Student: The target is a bacterial lactoylglutathione lyase-like protein: MRLLTALLAAALIAGCASNERTAPMATVGLVKIPVTDLAKAAAFYRESLGLKEEFAVVEYGWAQYETGAVPLCLYVPGKGGGNGVPGHCDSVHLVVENAAAFHDEVAKRCKSPVGAVMKSDDGGVFFEIRDPDGNTIKVMQRGK

The starting binder is a nanobody: EVQLVESGGGLVQAGGSLRLSCVASGINSPLLFMAWYRQPPGNERDWVATILGDMLFYADSVKGRFTVSRDNAKNTLYLQMNSLEPEDTATYYCWDRLRRIWGQGTLVTVSS

Computed backbone of the complex, before any changes:
């Protein structure tokens, strides 16, 4: 059965020339968002959000996006990928270099409303958008 | 230091079979998130198949003809290609998703 491998690199005695660092016991391998209609949801992430699609397989109910080492994925519940409730996921944050510019590009492509660009109390810049099932994506500007 | 090296490509007649290997060096963990891509002559790189933990995904064009497998003890990913067609002619690459590294590719030529 599945299992992410935890990489452990033992730290050497202080002063050793080795560059071995203790790897975390576990890393996040992927994040996944439950959706009802894979083709429709994949189009939103590919076309509206502009994420590069690695692949989408409607028969399996799975799609996967190039978001760095941890892919953002879509799954249809009940096909082996999970049992989440479409529309109820709000746990995924995307980080971009310029949130206002990204917002403007998304707004040109998206056929549904895009949340306004906002500023948090600590000066962070972000906006929110809903996918076709109502799942929330928060887009945040990378900090300094 | 970390490298992926594909092998097993070559010239084969339509209907034939080939088995590609992708050996990972400098990696001491299971090959959990791996993929095969191919680049036909004069075209962009196309997705072929992905192994994601214990899940397997195949492009429609190869489903039923190609099989991905792995041997983690040898740090090797395999692509078994059966019933090859001229349209399968391409340079085949393996991709380590977690480390975001590509192999250098192995050429497969399928003649009619």
């Amino acid at each position: 059965m599945r299992l992410l491998t935890a990489l452990l690199a033992a730290a050497l005695i202080a002063g050793c020339a080795s560059n071995e660092r203790t790897a975390p016991m576990a890393t996040v391998g992927l994040v996944k968002i439950p959706v009802t209609d894979l083709a429709k949801a994949a189009a939103f992430y590919r076309e509206s959000l502009g994420l590069k699609e690695e692949f989408a397989v409607v028969e399996y109910g799975w799609a996967q996006y190039e978001t760095g080492a941890v892919p953002l994925c879509l799954y249809v519940p009940g096909k082996g990928g999970g049992n989440g409730v479409p529309g109820h996921c709000d746990s995924v944050h995307l980080v971009v270099e310029n949130a206002a510019a990204f917002h403007d590009e998304v707004a040109k492509r998206c056929k549904s409303p895009v949340g306004a660009v906002m500023k948090s109390d600590d000066g962070g810049v972000f906006f929110e958008i809903r996918d076709p099932d109502g799942n929330t994506i928060k887009v945040m500007q990378r900090g300094k | 230091e970390v490298q992926l090296v594909e092998s097993g490509g070559g010239l084969v007649q339509a209907g034939g079979s080939l088995r590609l290997s992708c050996v990972a060096s400098g990696i001491n963990s299971p090959l959990l998130f791996m993929a095969w891509y191919r680049q036909p002559p004069g075209n962009e790189r196309d997705w072929v198949a992905t192994i994601l933990g214990d899940m397997l995904f195949y492009a429609d064009s190869v489903k039923g003809r190609f099989t991905v497998s792995r041997d983690n003890a040898k740090n090797t990913l395999y692509l078994q290609m059966n019933s090859l067609e001229p349209e399968d002619t391409a340079t085949y690459y393996c991709w380590d998703r977690l480390r975001r590294i590509w192999g250098q590719g192995t050429l497969v030529t399928v003649s009619s």

How does it sit?

Tutor: All structures and binding effects here are predictions, not measurements. Numbering is sequential along each chain, not by antibody convention. The binder's CDR2 residues Thr50, Leu52, Met55 and Phe57, with framework Trp47, cover the target's Leu30, Phe55, Val57, Tyr60 and Trp62. Its Phe33 rests on target Gly29, while its Lys63, Arg97 and Arg100 form salt bridges with target Glu59, Glu54 and Glu66, respectively.

Student: With that as the baseline, does S29R affect binding?

Tutor: It isn't predicted to. The binder's Ser29, in CDR1, has no steady contact, and arginine only grazes target Ala23, apparently adding little. The baseline stays.

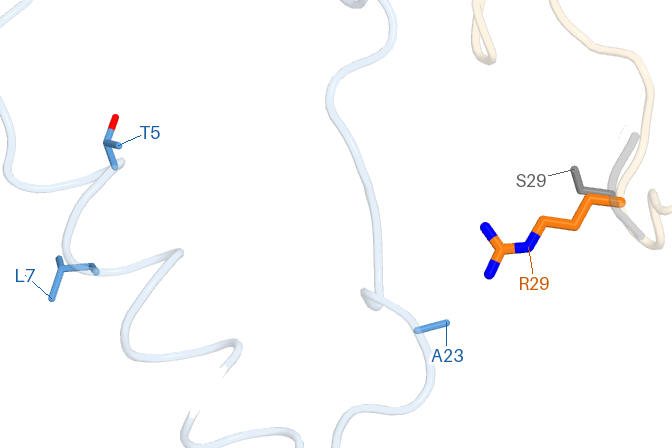
S29R, with the old side chain gray, the new one orange, and target Thr5, Leu7 and Ala23 blue. In every panel, a dashed line is a polar contact in that particular model; the text counts only contacts that most of the models share.

Student: Does F57Y leave the target bound more firmly?

Tutor: No, far less firmly, by prediction. The binder's Phe57 packs against target Phe55, Tyr60 and Trp62, whereas the tyrosine candidate has no reliable pose. The added hydroxyl may be hard to accommodate among those rings.

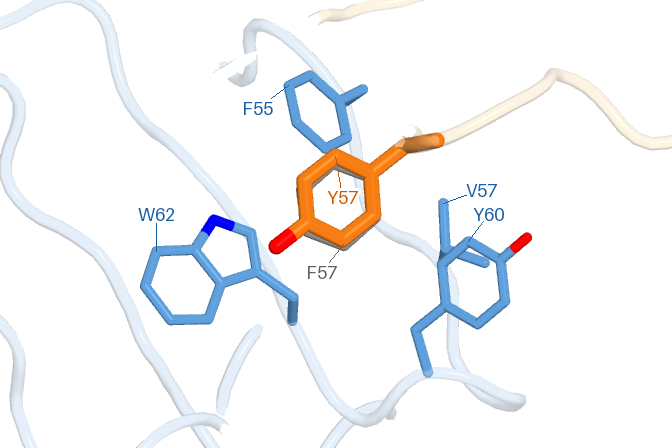
F57Y laid onto the baseline pose, beside target Phe55, Val57, Tyr60 and Trp62.

Student: Is binding better after L32Y with F57V?

Tutor: It's predicted to be much worse, and the placement is uncertain. The binder's Leu32, in CDR1, has no lasting contact to lose, while valine probably cannot fill the space of its Phe57. Either mutation could contribute.

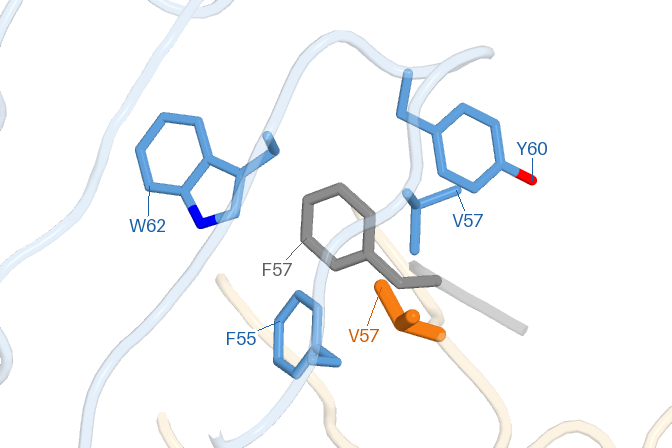
F57V near target Phe55, Val57, Tyr60 and Trp62.

Student: Is my colleague right that F33W with L52V binds more poorly?

Tutor: Yes, according to the predictions. The binder's Phe33 lies on target Gly29, and its Leu52 against target Leu30 and Trp62. No trustworthy pose emerges, so crowding by tryptophan and lost reach with valine are only guesses.

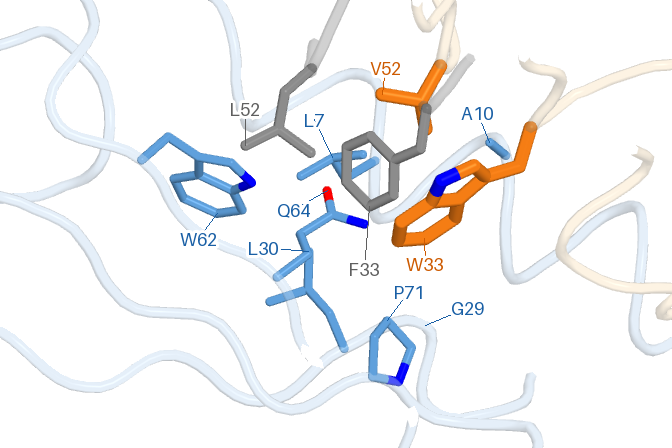
F33W and L52V, with target residues including Gly29, Leu30 and Trp62.

Student: Tell me whether M55I affects binding.

Tutor: Predicted binding weakens sharply. The binder's Met55 leans on target Trp62, and with isoleucine the arrangement is unresolved. A flexible methionine may follow that ring better than a branched side chain can.

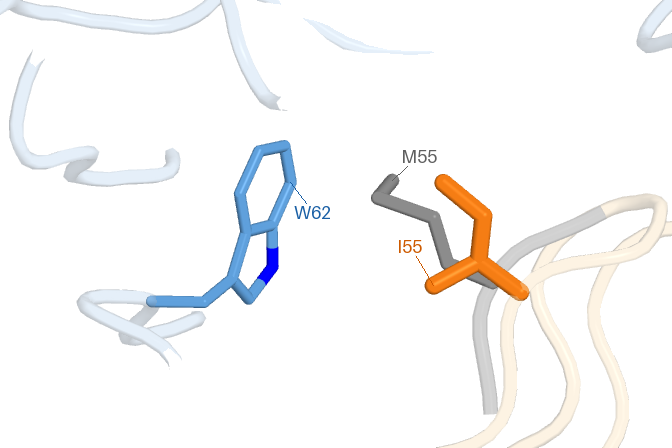
M55I laid onto the baseline pose, beside target Trp62.

Student: Does F57A give a firmer hold?

Tutor: No, a far looser one is expected, with no dependable pose. Alanine removes the ring that meets the target's aromatic cluster. Since tyrosine also fares badly, this spot seems to need both bulk and a nonpolar tip.

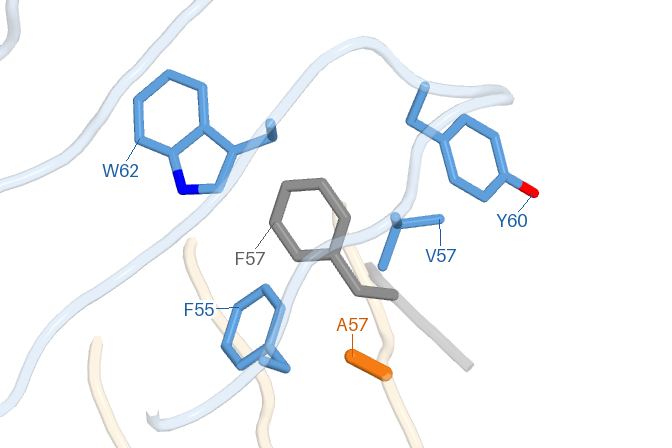
F57A near target Phe55, Val57, Tyr60 and Trp62.

Student: Is binding better when T50N accompanies F57A?

Tutor: It's computed to be far worse than the baseline, again without a settled pose. The binder's Thr50 packs against target Phe55, which the more polar asparagine might suit less. But F57A alone already costs heavily, so T50N's share is unknown.

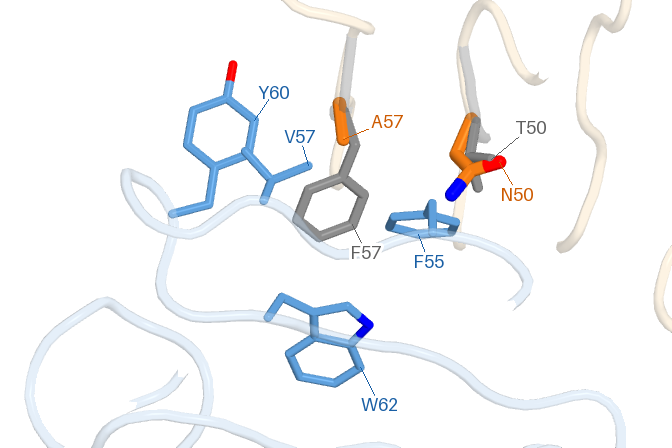
T50N and F57A laid onto the baseline pose, near target Phe55, Val57, Tyr60 and Trp62.

Student: My colleague thinks R97P binds more poorly. Is that true?

Tutor: Yes, much more poorly in the model. The binder's Arg97, in CDR3, packs against target Glu54 and Pro71, pairs with Glu54's charge, and hydrogen-bonds to the target backbone at Tyr65, Gly68 and Ala69. Proline can supply neither the charge nor those bonds, and the candidate cannot be placed reliably.

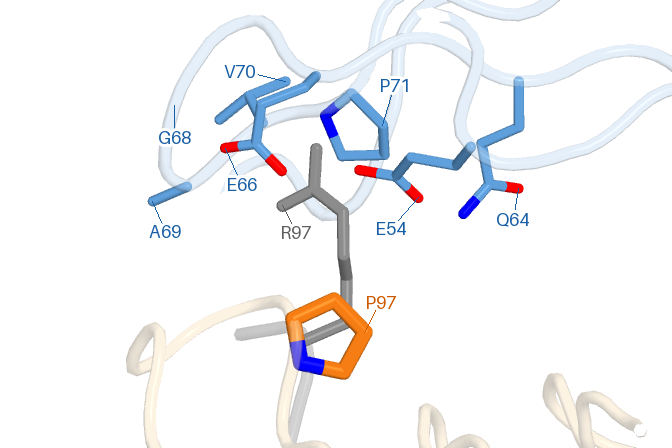
R97P laid onto the baseline pose, with target residues including Glu54, Gly68, Ala69 and Pro71.

Student: Does R97S make a difference?

Tutor: Predicted binding falls steeply, leaving the pose unclear. Serine can hydrogen-bond, but is short and neutral. That suggests the trouble is losing arginine's reach and charge, beyond any backbone strain from proline.

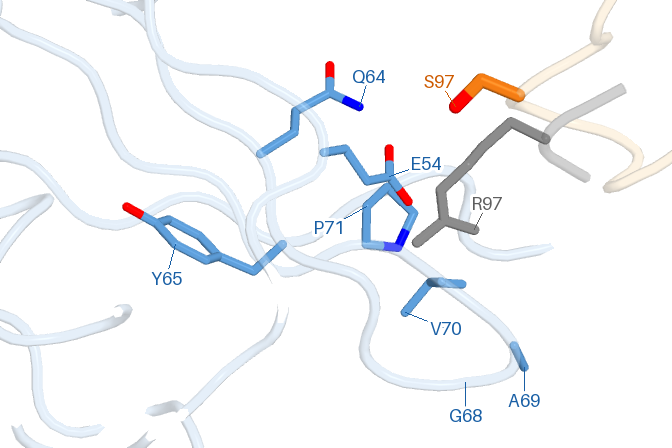
R97S, with target residues including Glu54, Tyr65, Gly68 and Ala69.

Student: I'm curious whether L32Q with R97Q holds the target more firmly.

Tutor: No, less firmly, the predictions say, and without a convincing pose. Glutamine reaches farther than serine but still cannot form a salt bridge with target Glu54. The effect of replacing the binder's Leu32 can't be separated out.

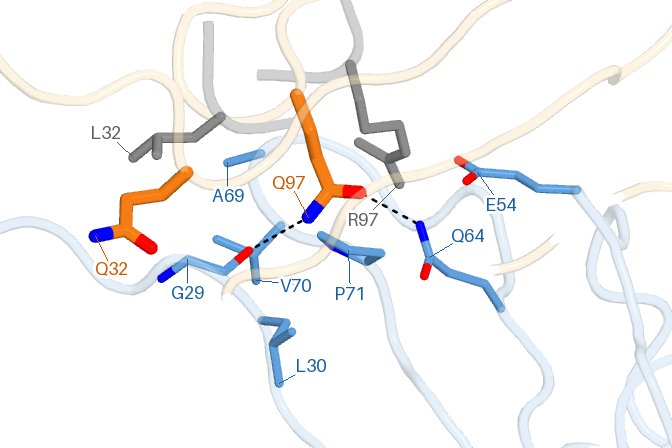
L32Q and R97Q, with target residues including Gly29, Leu30, Glu54 and Pro71.

Student: Is binding better after D54K?

Tutor: It's expected to be worse. The binder's Asp54, in CDR2, has no steady target contact, and the charge-reversed candidate has no clear placement. The contacts don't explain the loss.

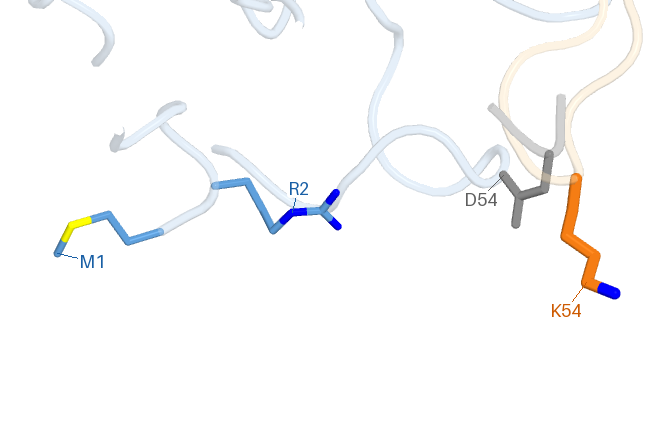
D54K near target Met1 and Arg2.

Student: My colleague expects D54G to bind more poorly than the baseline. Does it?

Tutor: The prediction agrees, with the pose again in doubt. Since lysine and glycine both lose ground, the aspartate may help shape the binder's CDR2, though that is speculation.

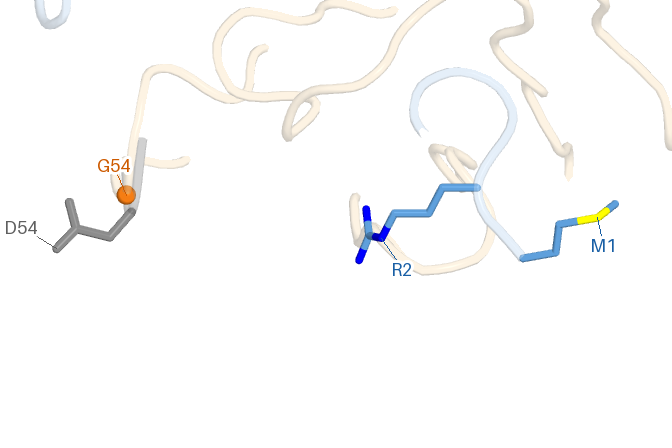
D54G near target Met1 and Arg2.

Student: Do P30N and F33M together affect binding?

Tutor: Predicted binding improves, and this candidate becomes the baseline. The binder's position 30 makes no steady contact as either residue. Its Met33 keeps Phe33's contact with target Gly29 and adds target Leu30. Methionine may mold to that loop better, or losing proline may relax CDR1; neither mutation is tested alone.

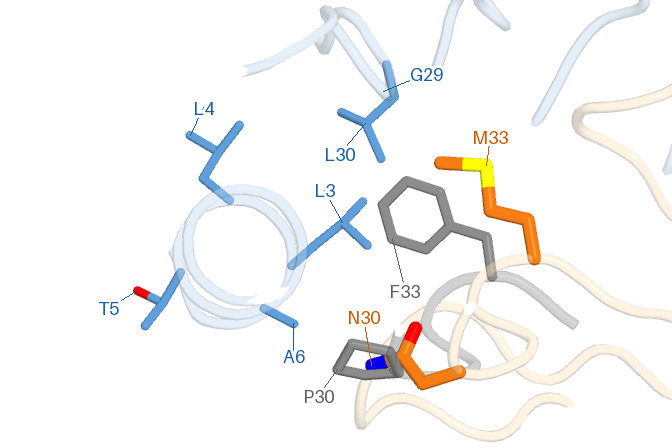
P30N and F33M, with target residues including Gly29 and Leu30.

Student: Does L32Y with M33W hold more firmly than this new baseline?

Tutor: No, less firmly, as modelled. The binder's Tyr32, like Leu32, finds no steady partner. Its Trp33 keeps target Leu30 but trades Gly29 for Gln64 and Pro71. The pose shifts: the binder's Leu52 leaves target Leu30, and its Arg97 loses the backbone bond to target Tyr65. Tryptophan may be too bulky here, though it is never tried alone.

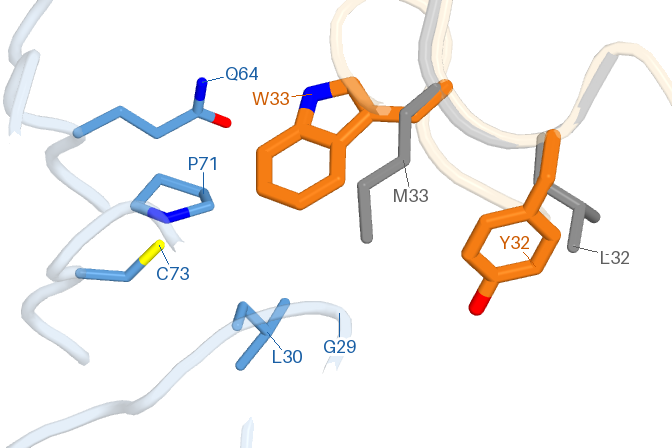
L32Y and M33W, with the old binder laid onto the new pose, near target Gly29, Leu30, Gln64 and Pro71.

Student: Is binding better after L56F with R97Y?

Tutor: It's predicted to be much worse, with no credible pose. The binder's Leu56, in CDR2, only brushes target Tyr60, while tyrosine at 97 gives up the charge that pairs with target Glu54. The earlier Arg97 replacements point to that loss, but L56F may contribute.

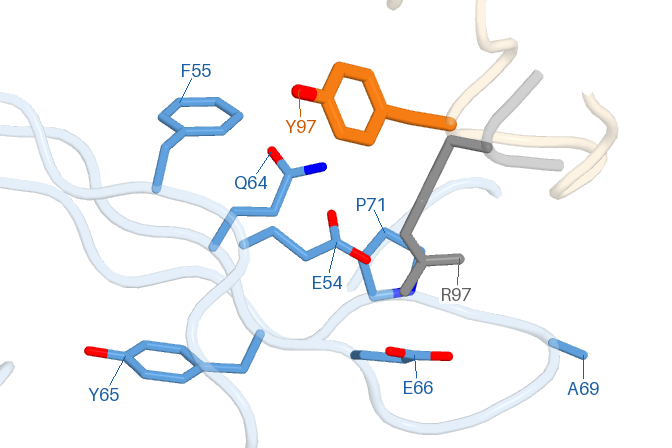
R97Y, with target residues including Glu54, Tyr65, Ala69 and Pro71.

Student: Is my colleague right that L32W binds more poorly?

Tutor: No, it's predicted to bind more strongly, and it is carried forward. Where the binder's Leu32 has no steady contact, Trp32 packs against target Gly29 and Leu30. The binder's Met33 moves from target Gly29 to Pro71, and its Leu98 gains Gly29. The broad ring plausibly covers this loop well enough to outweigh Arg97's lost backbone bond to target Tyr65.

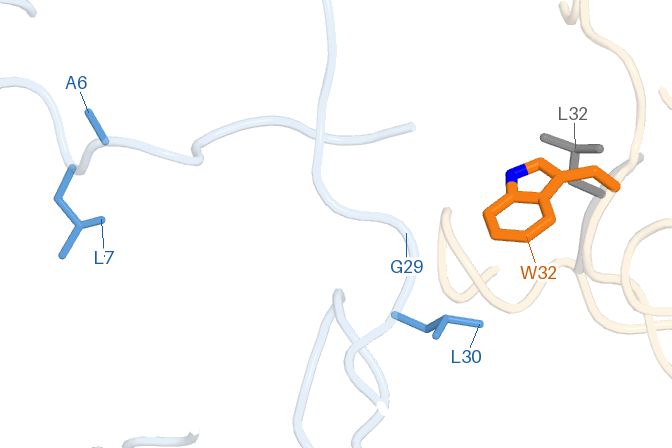
L32W near target Ala6, Leu7, Gly29 and Leu30.

Student: Which design is best overall?

Tutor: The one carrying P30N, L32W and F33M: EVQLVESGGGLVQAGGSLRLSCVASGINSNLWMMAWYRQPPGNERDWVATILGDMLFYADSVKGRFTVSRDNAKNTLYLQMNSLEPEDTATYYCWDRLRRIWGQGTLVTVSS

Its predicted binding is far better than the starting design's, with moderate confidence in the interface.

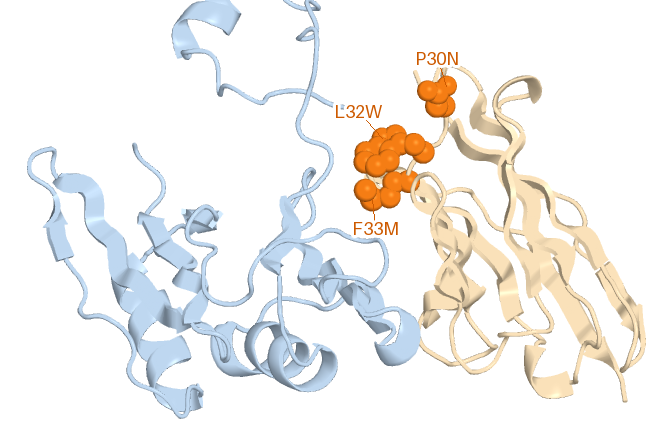
The final complex, with the target pale blue, the binder pale orange, and side chains that differ from the start as orange spheres.

Student: So what does this target want from a binder?

Tutor: The predictions favor nonpolar packing beside charged partners for its glutamates. On the binder, keep Phe57 in the target's aromatic cluster and flexible Met55 on target Trp62, supported by Trp47, Thr50 and Leu52. Keep long, positive Arg97 for target Glu54 and the nearby backbone. The binder's Lys63 and Arg100 also retain their salt bridges, though neither is varied. Over the target's Gly29, Leu30 and Pro71, the favored pair is a broad Trp32 and a pliable Met33, in a CDR1 that also carries Asn30.

The predictions argue against shrinking the binder's Phe57 or adding a hydroxyl to it, branching at 55, neutral residues at 97, and lysine or glycine in place of Asp54. Tryptophan at 33 also looks unpromising, although that evidence comes only from paired mutations.